# Antibody substitutions at a basic site on a Bacillaceae alanine acetyltransferase

An arginine projecting from a helix marked this site on the target, an alanine acetyltransferase from Bacillaceae. Around it lay other basic residues and a loop with a leucine between two glycines. The binder was an antibody Fv, numbered here sequentially along each chain. All structures and outcomes were computed rather than measured, so the effects on binding may be mistaken.

Target sequence: MFTHRIDSATYMKLLEPQDSDKLYQLIDSSREHLRQWLPWVDQNTTVEHSRQFIQHTLDQFASNNGFTAGIWYQGALAGVIGFHKIDWSNRSTSLGYWLGEEYTGLGLMQKAVSKSLDYAFLELRLNRVEIRSAIGNVRSRRIPEKLNFTHEGTIRQAEKLVYGYVNHNVYGMLLEEWEAKENSKTNDDETNG

Starting design: VH: QVQLQESGPGLVKPSETLSLTCTVSGGSISNYYWSWVRQPPGKGLEWIGYIFNSNDPVYNPSLKSRLTISVDMSKSQFSLTLSSATAADTAVYYCARLDDEDEILYIAYWGQGTLVTVSS VL: DIVMTQSPLSLPVTPGEPASISCRSSQSLEKFGEHKYLAWYLQKPGQSPQLLIYLGSNRASGVPDRFSGSGSGTDFTLKISRVEAEDVGVYYCMQSFHEPFTFGQGTRLEIK

Here is the predicted structure of the unmutated complex.
Amino acid sequence: MFTHRIDSATYMKLLEPQDSDKLYQLIDSSREHLRQWLPWVDQNTTVEHSRQFIQHTLDQFASNNGFTAGIWYQGALAGVIGFHKIDWSNRSTSLGYWLGEEYTGLGLMQKAVSKSLDYAFLELRLNRVEIRSAIGNVRSRRIPEKLNFTHEGTIRQAEKLVYGYVNHNVYGMLLEEWEAKENSKTNDDETNG
Amino acid sequence: QVQLQESGPGLVKPSETLSLTCTVSGGSISNYYWSWVRQPPGKGLEWIGYIFNSNDPVYNPSLKSRLTISVDMSKSQFSLTLSSATAADTAVYYCARLDDEDEILYIAYWGQGTLVTVSS
Amino acid sequence: DIVMTQSPLSLPVTPGEPASISCRSSQSLEKFGEHKYLAWYLQKPGQSPQLLIYLGSNRASGVPDRFSGSGSGTDFTLKISRVEAEDVGVYYCMQSFHEPFTFGQGTRLEIK
């Protein structure tokens, strides 16, 4: 997936090495906001760290084992979304995402996740997409909840953050459920006045 | 059309818990933001908090230590409790549905309001 | 907390004439030149508040086109092009840019 238009102001595009400065600037300007839930931010302190991250995600993409895209809003890098590794034998993956602080509250991530599900289910023909979110990360949890993921359980002390261990909720979406939701949207559009 | 109706005791003694329920009809309770707002008699409006689904509350910091908002999906109801009530909590309490456009929230529907008086 | 300041607080108007209500916030309610976290409500005597305007300028369903919202940054205005008797009540602006959501003090519109 190289570029997917979400709306007139927003698109998703695979991160490339030339994006390293913009990615670093987004992380650095949002560091206090991101640190609450993302333990890696304190280890990303130079543009070179961001360039190495992008290179790693491109190697992952070249190995058919996931991707990482930038979310671009009005021409600026607003956030990141991507699949962690892909289990091809079970046709399953997990989705990770974040937005820079000033780009929250605009509906960008819900749209980006929805497009990523279309890609996972319709183009990659996966059967399952998973999202894990810290229980206290209200903003991140709203995404799978609003998209009607199934809450499948809680993994205790799943992640160490700067202030201690946190539990993760596990949300799952299945191909069958996504197809039924898309068919329901079509029927609702045709029958709603 | 969605309709919201507040219910609960109209009189609460100081130091006791104020408790209200909002019954939602004419629409789904899932995947919406549900909120409480209050208005002391003759005064302006104060936002209390909201909840998205059954386990995602956001509270006004001024009330947070005393406040619980919860949702009962099976009854299509959401609730407010405010512990350690004082005379300052005397107000008309409104339940509300928040709608959003791209996460920009606004109060789309209001209940009829119910007066709660905190008095000995 | 974002402080919302309305003016005037009392607005006597002759029927058929225009009215204008100002709402000023202690910080910008706008993102990226277009996203406005501001709504207007009318509370008619003895009633619950009702939505008039959301996102700064969008009229809610059923609201007459004599009501319009405008503004940007920290300064927002509700205009009524021709006041009618049914417009009597208290008008509130509300911001949803940051929790806690906060309201202006209210503007009481009365017929002279």

Initially, heavy Tyr33, Tyr50 and Phe52 gathered around that arginine, target Arg142. Heavy Asp100 and Asp102 formed salt bridges with target Lys146 and Lys111, respectively, while the first light-chain binding loop, CDR-L1, covered target Tyr73 and Leu106.

## Light Phe32 to Leu

Changing light Phe32 to Leu was predicted to be helpful relative to the starting design. Both side chains rested against target Tyr73, Glu102, Tyr103 and Leu106, suggesting that this patch needed hydrophobic cover but not an aromatic ring. Heavy-chain contacts also shifted: heavy Asn53 gained a hydrogen bond to target Asn148, and heavy Tyr33 lost its packing against target Arg142. The leucine was carried forward.

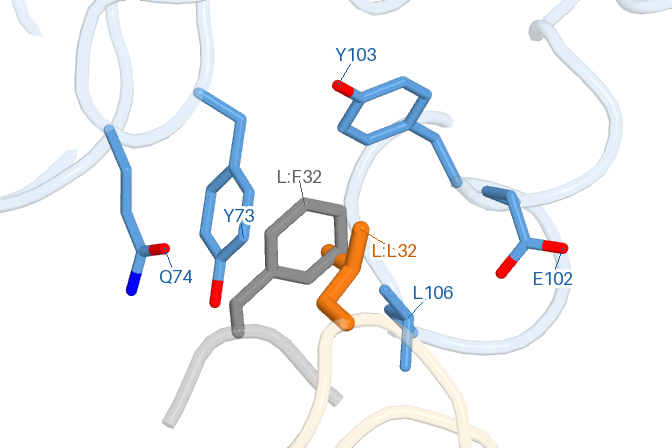
Light Phe32 to Leu, with the old side chain in gray, the new one in orange, and target Tyr73, Glu102, Tyr103 and Leu106 in blue. Here and below, any dashes link polar atoms that lie close in one sampled model; some don't hold up in repeat predictions, and the text doesn't count them.

## Heavy Tyr33 to Leu

Heavy Tyr33 to Leu, in CDR-H1, greatly underperformed the best design so far in silico. The tyrosine had lain against target Lys146, whereas the variant could not be placed reliably on the target. A broad ring can support a long basic side chain, and leucine may have been a poor replacement for that surface. Tyrosine stayed.

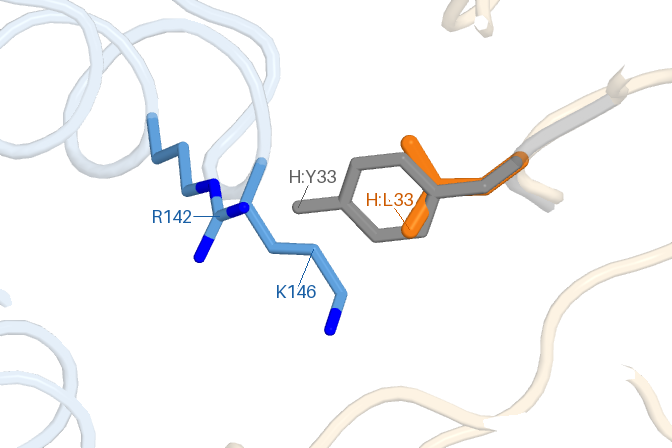
Heavy Tyr33 to Leu, laid onto the earlier design's pose beside target Arg142 and Lys146.

## Heavy Tyr33 to Thr and heavy Asp102 to Ile

Together, heavy Tyr33 to Thr and heavy Asp102 to Ile were expected to reduce affinity sharply. No dependable binding arrangement emerged. Besides removing the ring next to target Lys146, the pair removed the carboxylate that had bridged to target Lys111. Heavy Asp102 had also shared a backbone hydrogen bond with target Gly107. The damage could not be divided between the substitutions, and neither was kept.

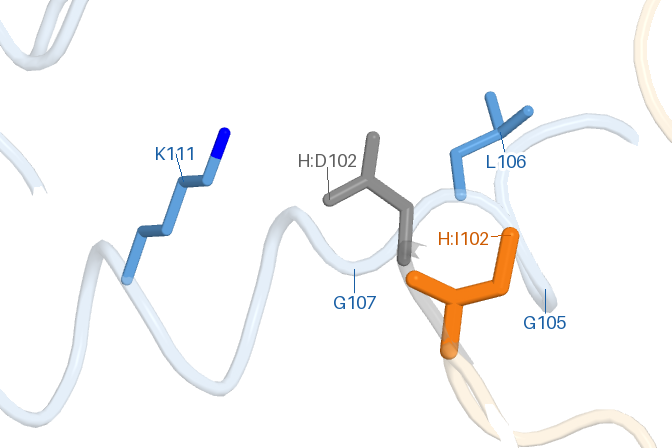
Heavy Asp102 to Ile near target Gly105, Leu106, Gly107 and Lys111.

## Heavy Phe52 to Met

In CDR-H2, heavy Phe52 to Met was expected to hurt. Methionine contacted target Glu145 and Lys146 just as phenylalanine had, and heavy Leu105 gained packing against target Arg142, so the contacts did not explain the decline. Ordering the more flexible side chain may have carried a cost. The substitution was dropped.

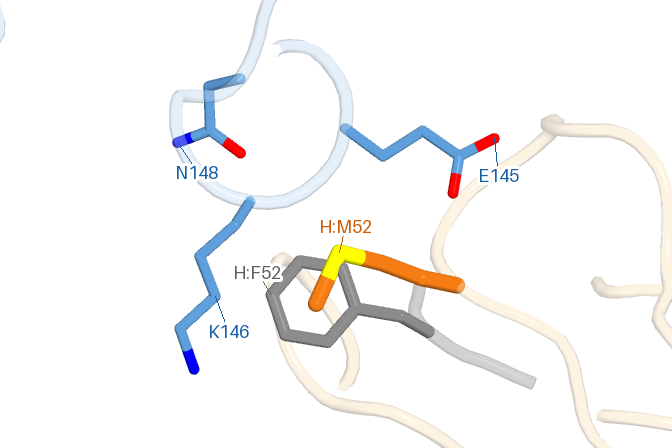
Heavy Phe52 to Met beside target Glu145, Lys146 and Asn148.

## Light Phe101 to Trp

Light Phe101 to Trp was predicted to be very harmful. Either ring at this CDR-L3 position only grazed target Arg142. Farther away, heavy Asn31 and Asn53 lost their hydrogen bonds to target Asn148, while heavy Tyr33 and Asn55 gained bonds to target Glu145. The larger ring may have altered how the antibody sat, although these exchanges alone did not account for the penalty. Phenylalanine was retained.

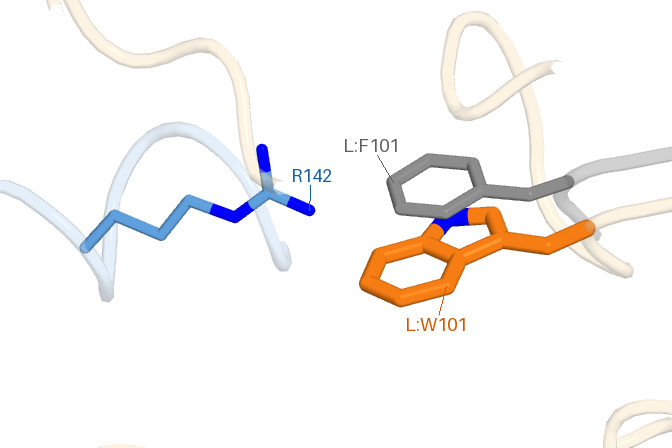
Light Phe101 to Trp with target Arg142.

## Heavy Glu103 to Ser

The trial of heavy Glu103 to Ser, in CDR-H3, underperformed badly in silico. Glutamate had stretched along target Gly105 and Gly107, and with serine the antibody's placement became uncertain. Serine lacked both the reach and the negative charge, either of which could have mattered beside this basic surface. The variant was discarded.

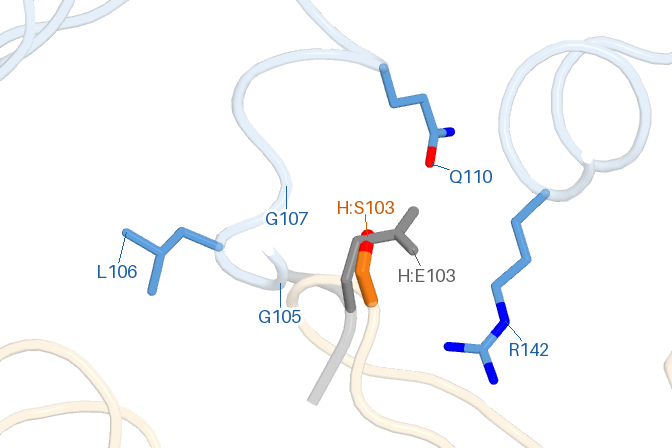
Heavy Glu103 to Ser among target Gly105, Leu106, Gly107, Gln110 and Arg142.

## Heavy Leu105 to Asp and light His35 to Phe

Combining heavy Leu105 to Asp with light His35 to Phe was expected to enhance affinity. The leucine had scarcely reached target Arg142, but aspartate formed salt bridges with both target Arg139 and Arg142. Light Phe35 gave up the histidine's hydrogen bond to target Tyr73 while staying against target Leu106.

An acid beside arginines and a nonpolar ring beside leucine were both plausible improvements, and the trial did not separate them. The hydrogen bonds to target Asn148 disappeared here too, suggesting that they were dispensable. Both substitutions entered the best design so far.

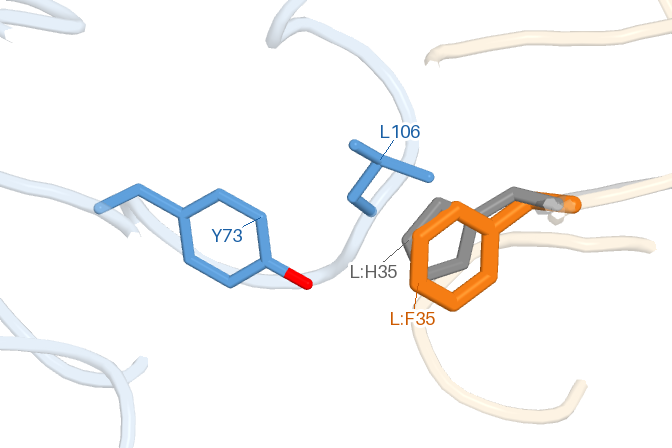
Light His35 to Phe next to target Tyr73 and Leu106.

## Heavy Pro57 to Arg

Heavy Pro57 to Arg was expected to hurt considerably. Neither residue made much contact with target Arg141, but neighboring heavy Asp56 lost its backbone hydrogen bond to that arginine, and heavy Tyr33 and Asn55 lost their bonds to target Glu145. Proline may have held CDR-H2 in a useful shape, and added positive charge may have suited the basic helix poorly. Proline remained.

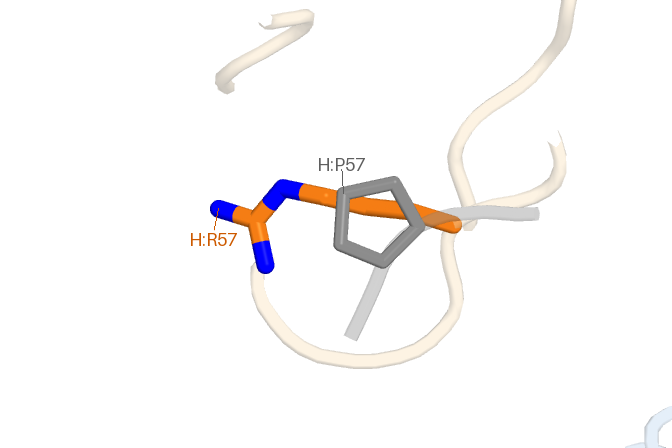
Heavy Pro57 to Arg, with no target residue close enough to be drawn.

## Light Glu99 to Leu

With light Glu99 to Leu, the antibody outperformed the best design so far in silico. The substitution traded a salt bridge with target Arg139 for a glancing contact with target Val138. Meanwhile, heavy Glu103 took up a bridge to target Arg139 as heavy Asp105 lost its own, and target Arg142 gained a bridge from heavy Asp100 while losing a hydrogen bond from heavy Tyr50. The CDR-H3 acids apparently could satisfy these arginines without the light-chain glutamate. Leucine was adopted.

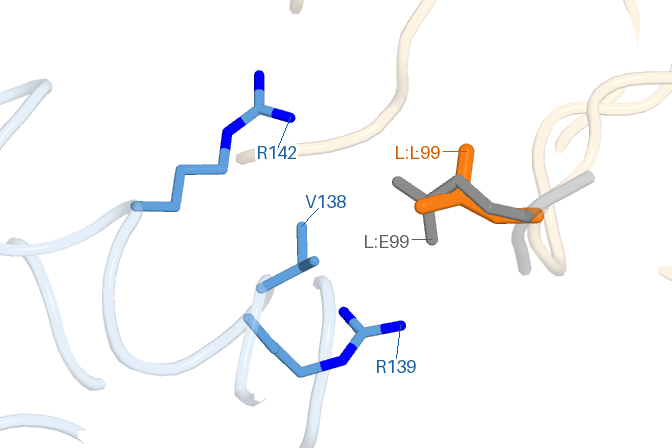
Light Glu99 to Leu near target Val138, Arg139 and Arg142.

## Heavy Tyr33 to Phe and heavy Glu103 to Arg

Heavy Tyr33 to Phe, paired with heavy Glu103 to Arg, was predicted to be severely harmful. The variant had no credible docked position. Phenylalanine lacked the hydroxyl with which tyrosine could bond to target Glu145. The glutamate had bridged to target Arg139 and bonded to the backbone of target Gly107, so reversing its charge probably introduced repulsion. The individual effects were unresolved, and both substitutions were set aside.

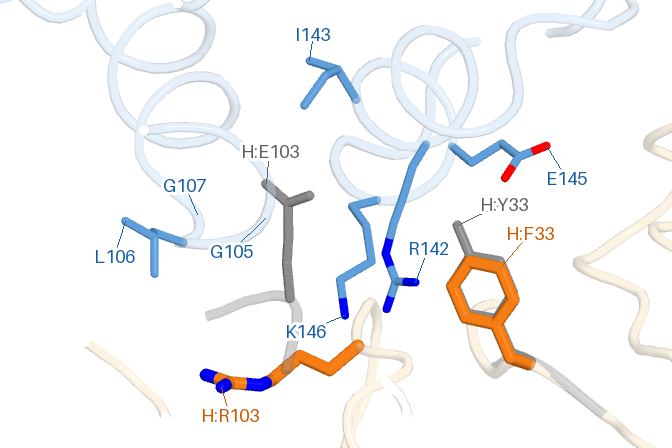
Heavy Tyr33 to Phe and heavy Glu103 to Arg, laid onto the earlier design's pose with target Gly105, Gly107, Arg142, Glu145 and Lys146.

## Light His98 to Glu

Light His98 to Glu was predicted to be harmless, with no clear benefit. Neither side chain held a lasting contact with the target, suggesting that extra negative charge offered little without a partner in reach. The best design so far kept its histidine.

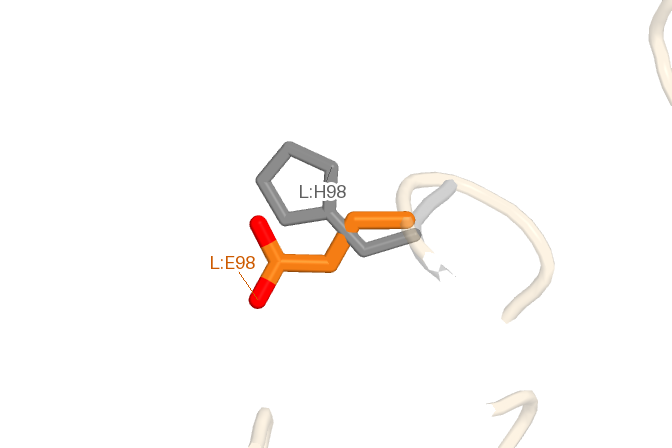
Light His98 to Glu, with no target residue near enough to appear.

## Heavy Phe52 to Leu and light Phe97 to Leu

Heavy Phe52 to Leu and light Phe97 to Leu were jointly expected to help. Heavy Leu52 preserved the packing against target Glu145, and light Leu97 made a backbone hydrogen bond to target Arg139, which the phenylalanine had only brushed. Light Leu99 settled against target Val138 and heavy Glu103 against target Arg142, although heavy Tyr33 and Asn55 lost their hydrogen bonds to target Glu145. The smaller side chains may have allowed a closer fit, but neither could be credited alone. Both were carried forward.

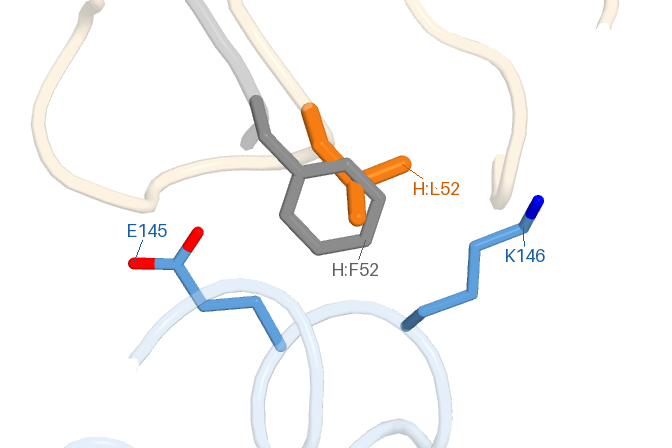
Heavy Phe52 to Leu beside target Glu145 and Lys146.

## Heavy Tyr33 to Trp and heavy Asn53 to Thr

The combination of heavy Tyr33 to Trp and heavy Asn53 to Thr was expected to reduce affinity greatly. Tryptophan stayed against target Arg142 but lost target Lys146, and threonine gave up a marginal contact with target Asn148. In CDR-H3, heavy Asp102 lost its bridge to target Lys111, and heavy Glu103 its bond to the backbone of target Gly107. The bulkier ring may have displaced that loop, though a role for threonine could not be excluded. Neither was retained.

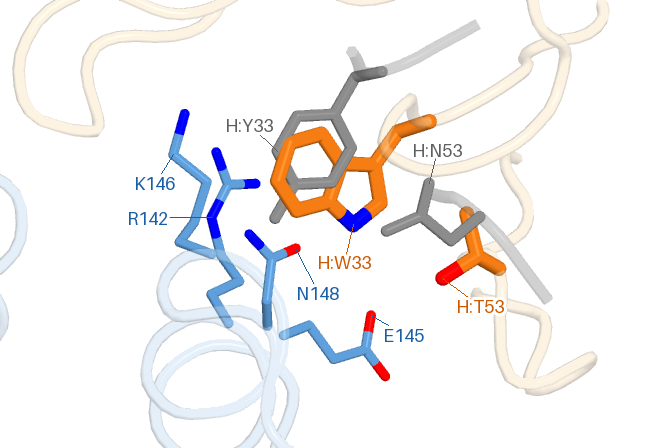
Heavy Tyr33 to Trp and heavy Asn53 to Thr with target Arg142, Glu145, Lys146 and Asn148.

## Heavy Asn53 to Pro

Heavy Asn53 to Pro underperformed the best design so far in silico. The faint contact with target Asn148 vanished, light Tyr37 lost its packing against target Gly105, and light Lys31 came near the similarly charged target Arg139. Proline's backbone constraint may have shifted the interface enough to outweigh a restored hydrogen bond between heavy Tyr33 and target Glu145. Asparagine stayed.

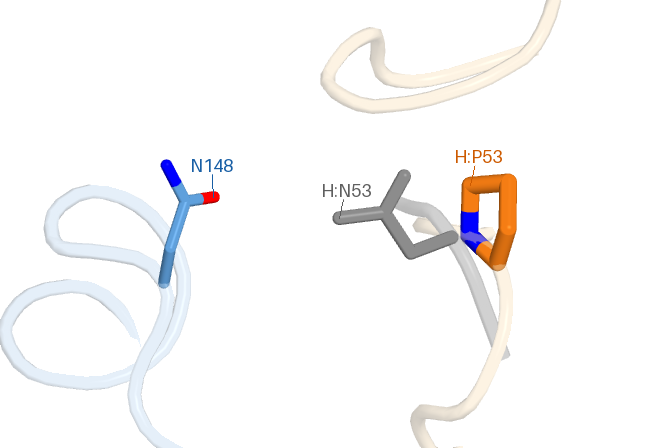
Heavy Asn53 to Pro near target Asn148.

## The retained substitutions and the site's preferences

The best design overall combined heavy Phe52 to Leu and Leu105 to Asp with light Phe32 to Leu, His35 to Phe, Phe97 to Leu and Glu99 to Leu. It far outperformed the starting design in silico, and its interface was modelled with confidence.

Final design: VH: QVQLQESGPGLVKPSETLSLTCTVSGGSISNYYWSWVRQPPGKGLEWIGYILNSNDPVYNPSLKSRLTISVDMSKSQFSLTLSSATAADTAVYYCARLDDEDEIDYIAYWGQGTLVTVSS VL: DIVMTQSPLSLPVTPGEPASISCRSSQSLEKLGEFKYLAWYLQKPGQSPQLLIYLGSNRASGVPDRFSGSGSGTDFTLKISRVEAEDVGVYYCMQSLHLPFTFGQGTRLEIK

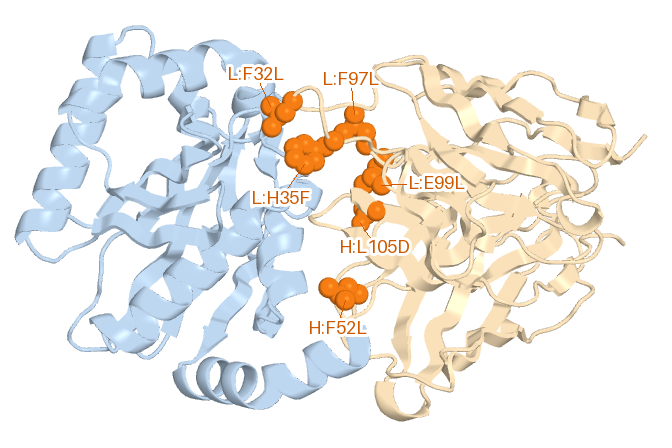
The whole final complex, with the target in pale blue, the binder in pale orange, and side chains that differ from the start as orange spheres.

The predictions favored an acidic CDR-H3 facing the target's basic residues: heavy Asp100 with target Arg142 and Lys146, heavy Asp102 with target Lys111, heavy Glu103 with target Arg139, and heavy Asp105 with target Arg142. They also favored tyrosine at heavy position 33, against target Arg142 and Lys146. Every variant lacking it fared much worse, although only leucine was tested alone.

Around these charges, the predictions favored nonpolar side chains: light Leu32 and Phe35 over target Tyr73 and Leu106, light Leu99 on target Val138, and the jointly introduced heavy Leu52 and light Leu97. They disfavored trimming heavy Glu103 to serine, enlarging light Phe101 to tryptophan, and placing methionine, proline or arginine at heavy positions 52, 53 and 57, respectively.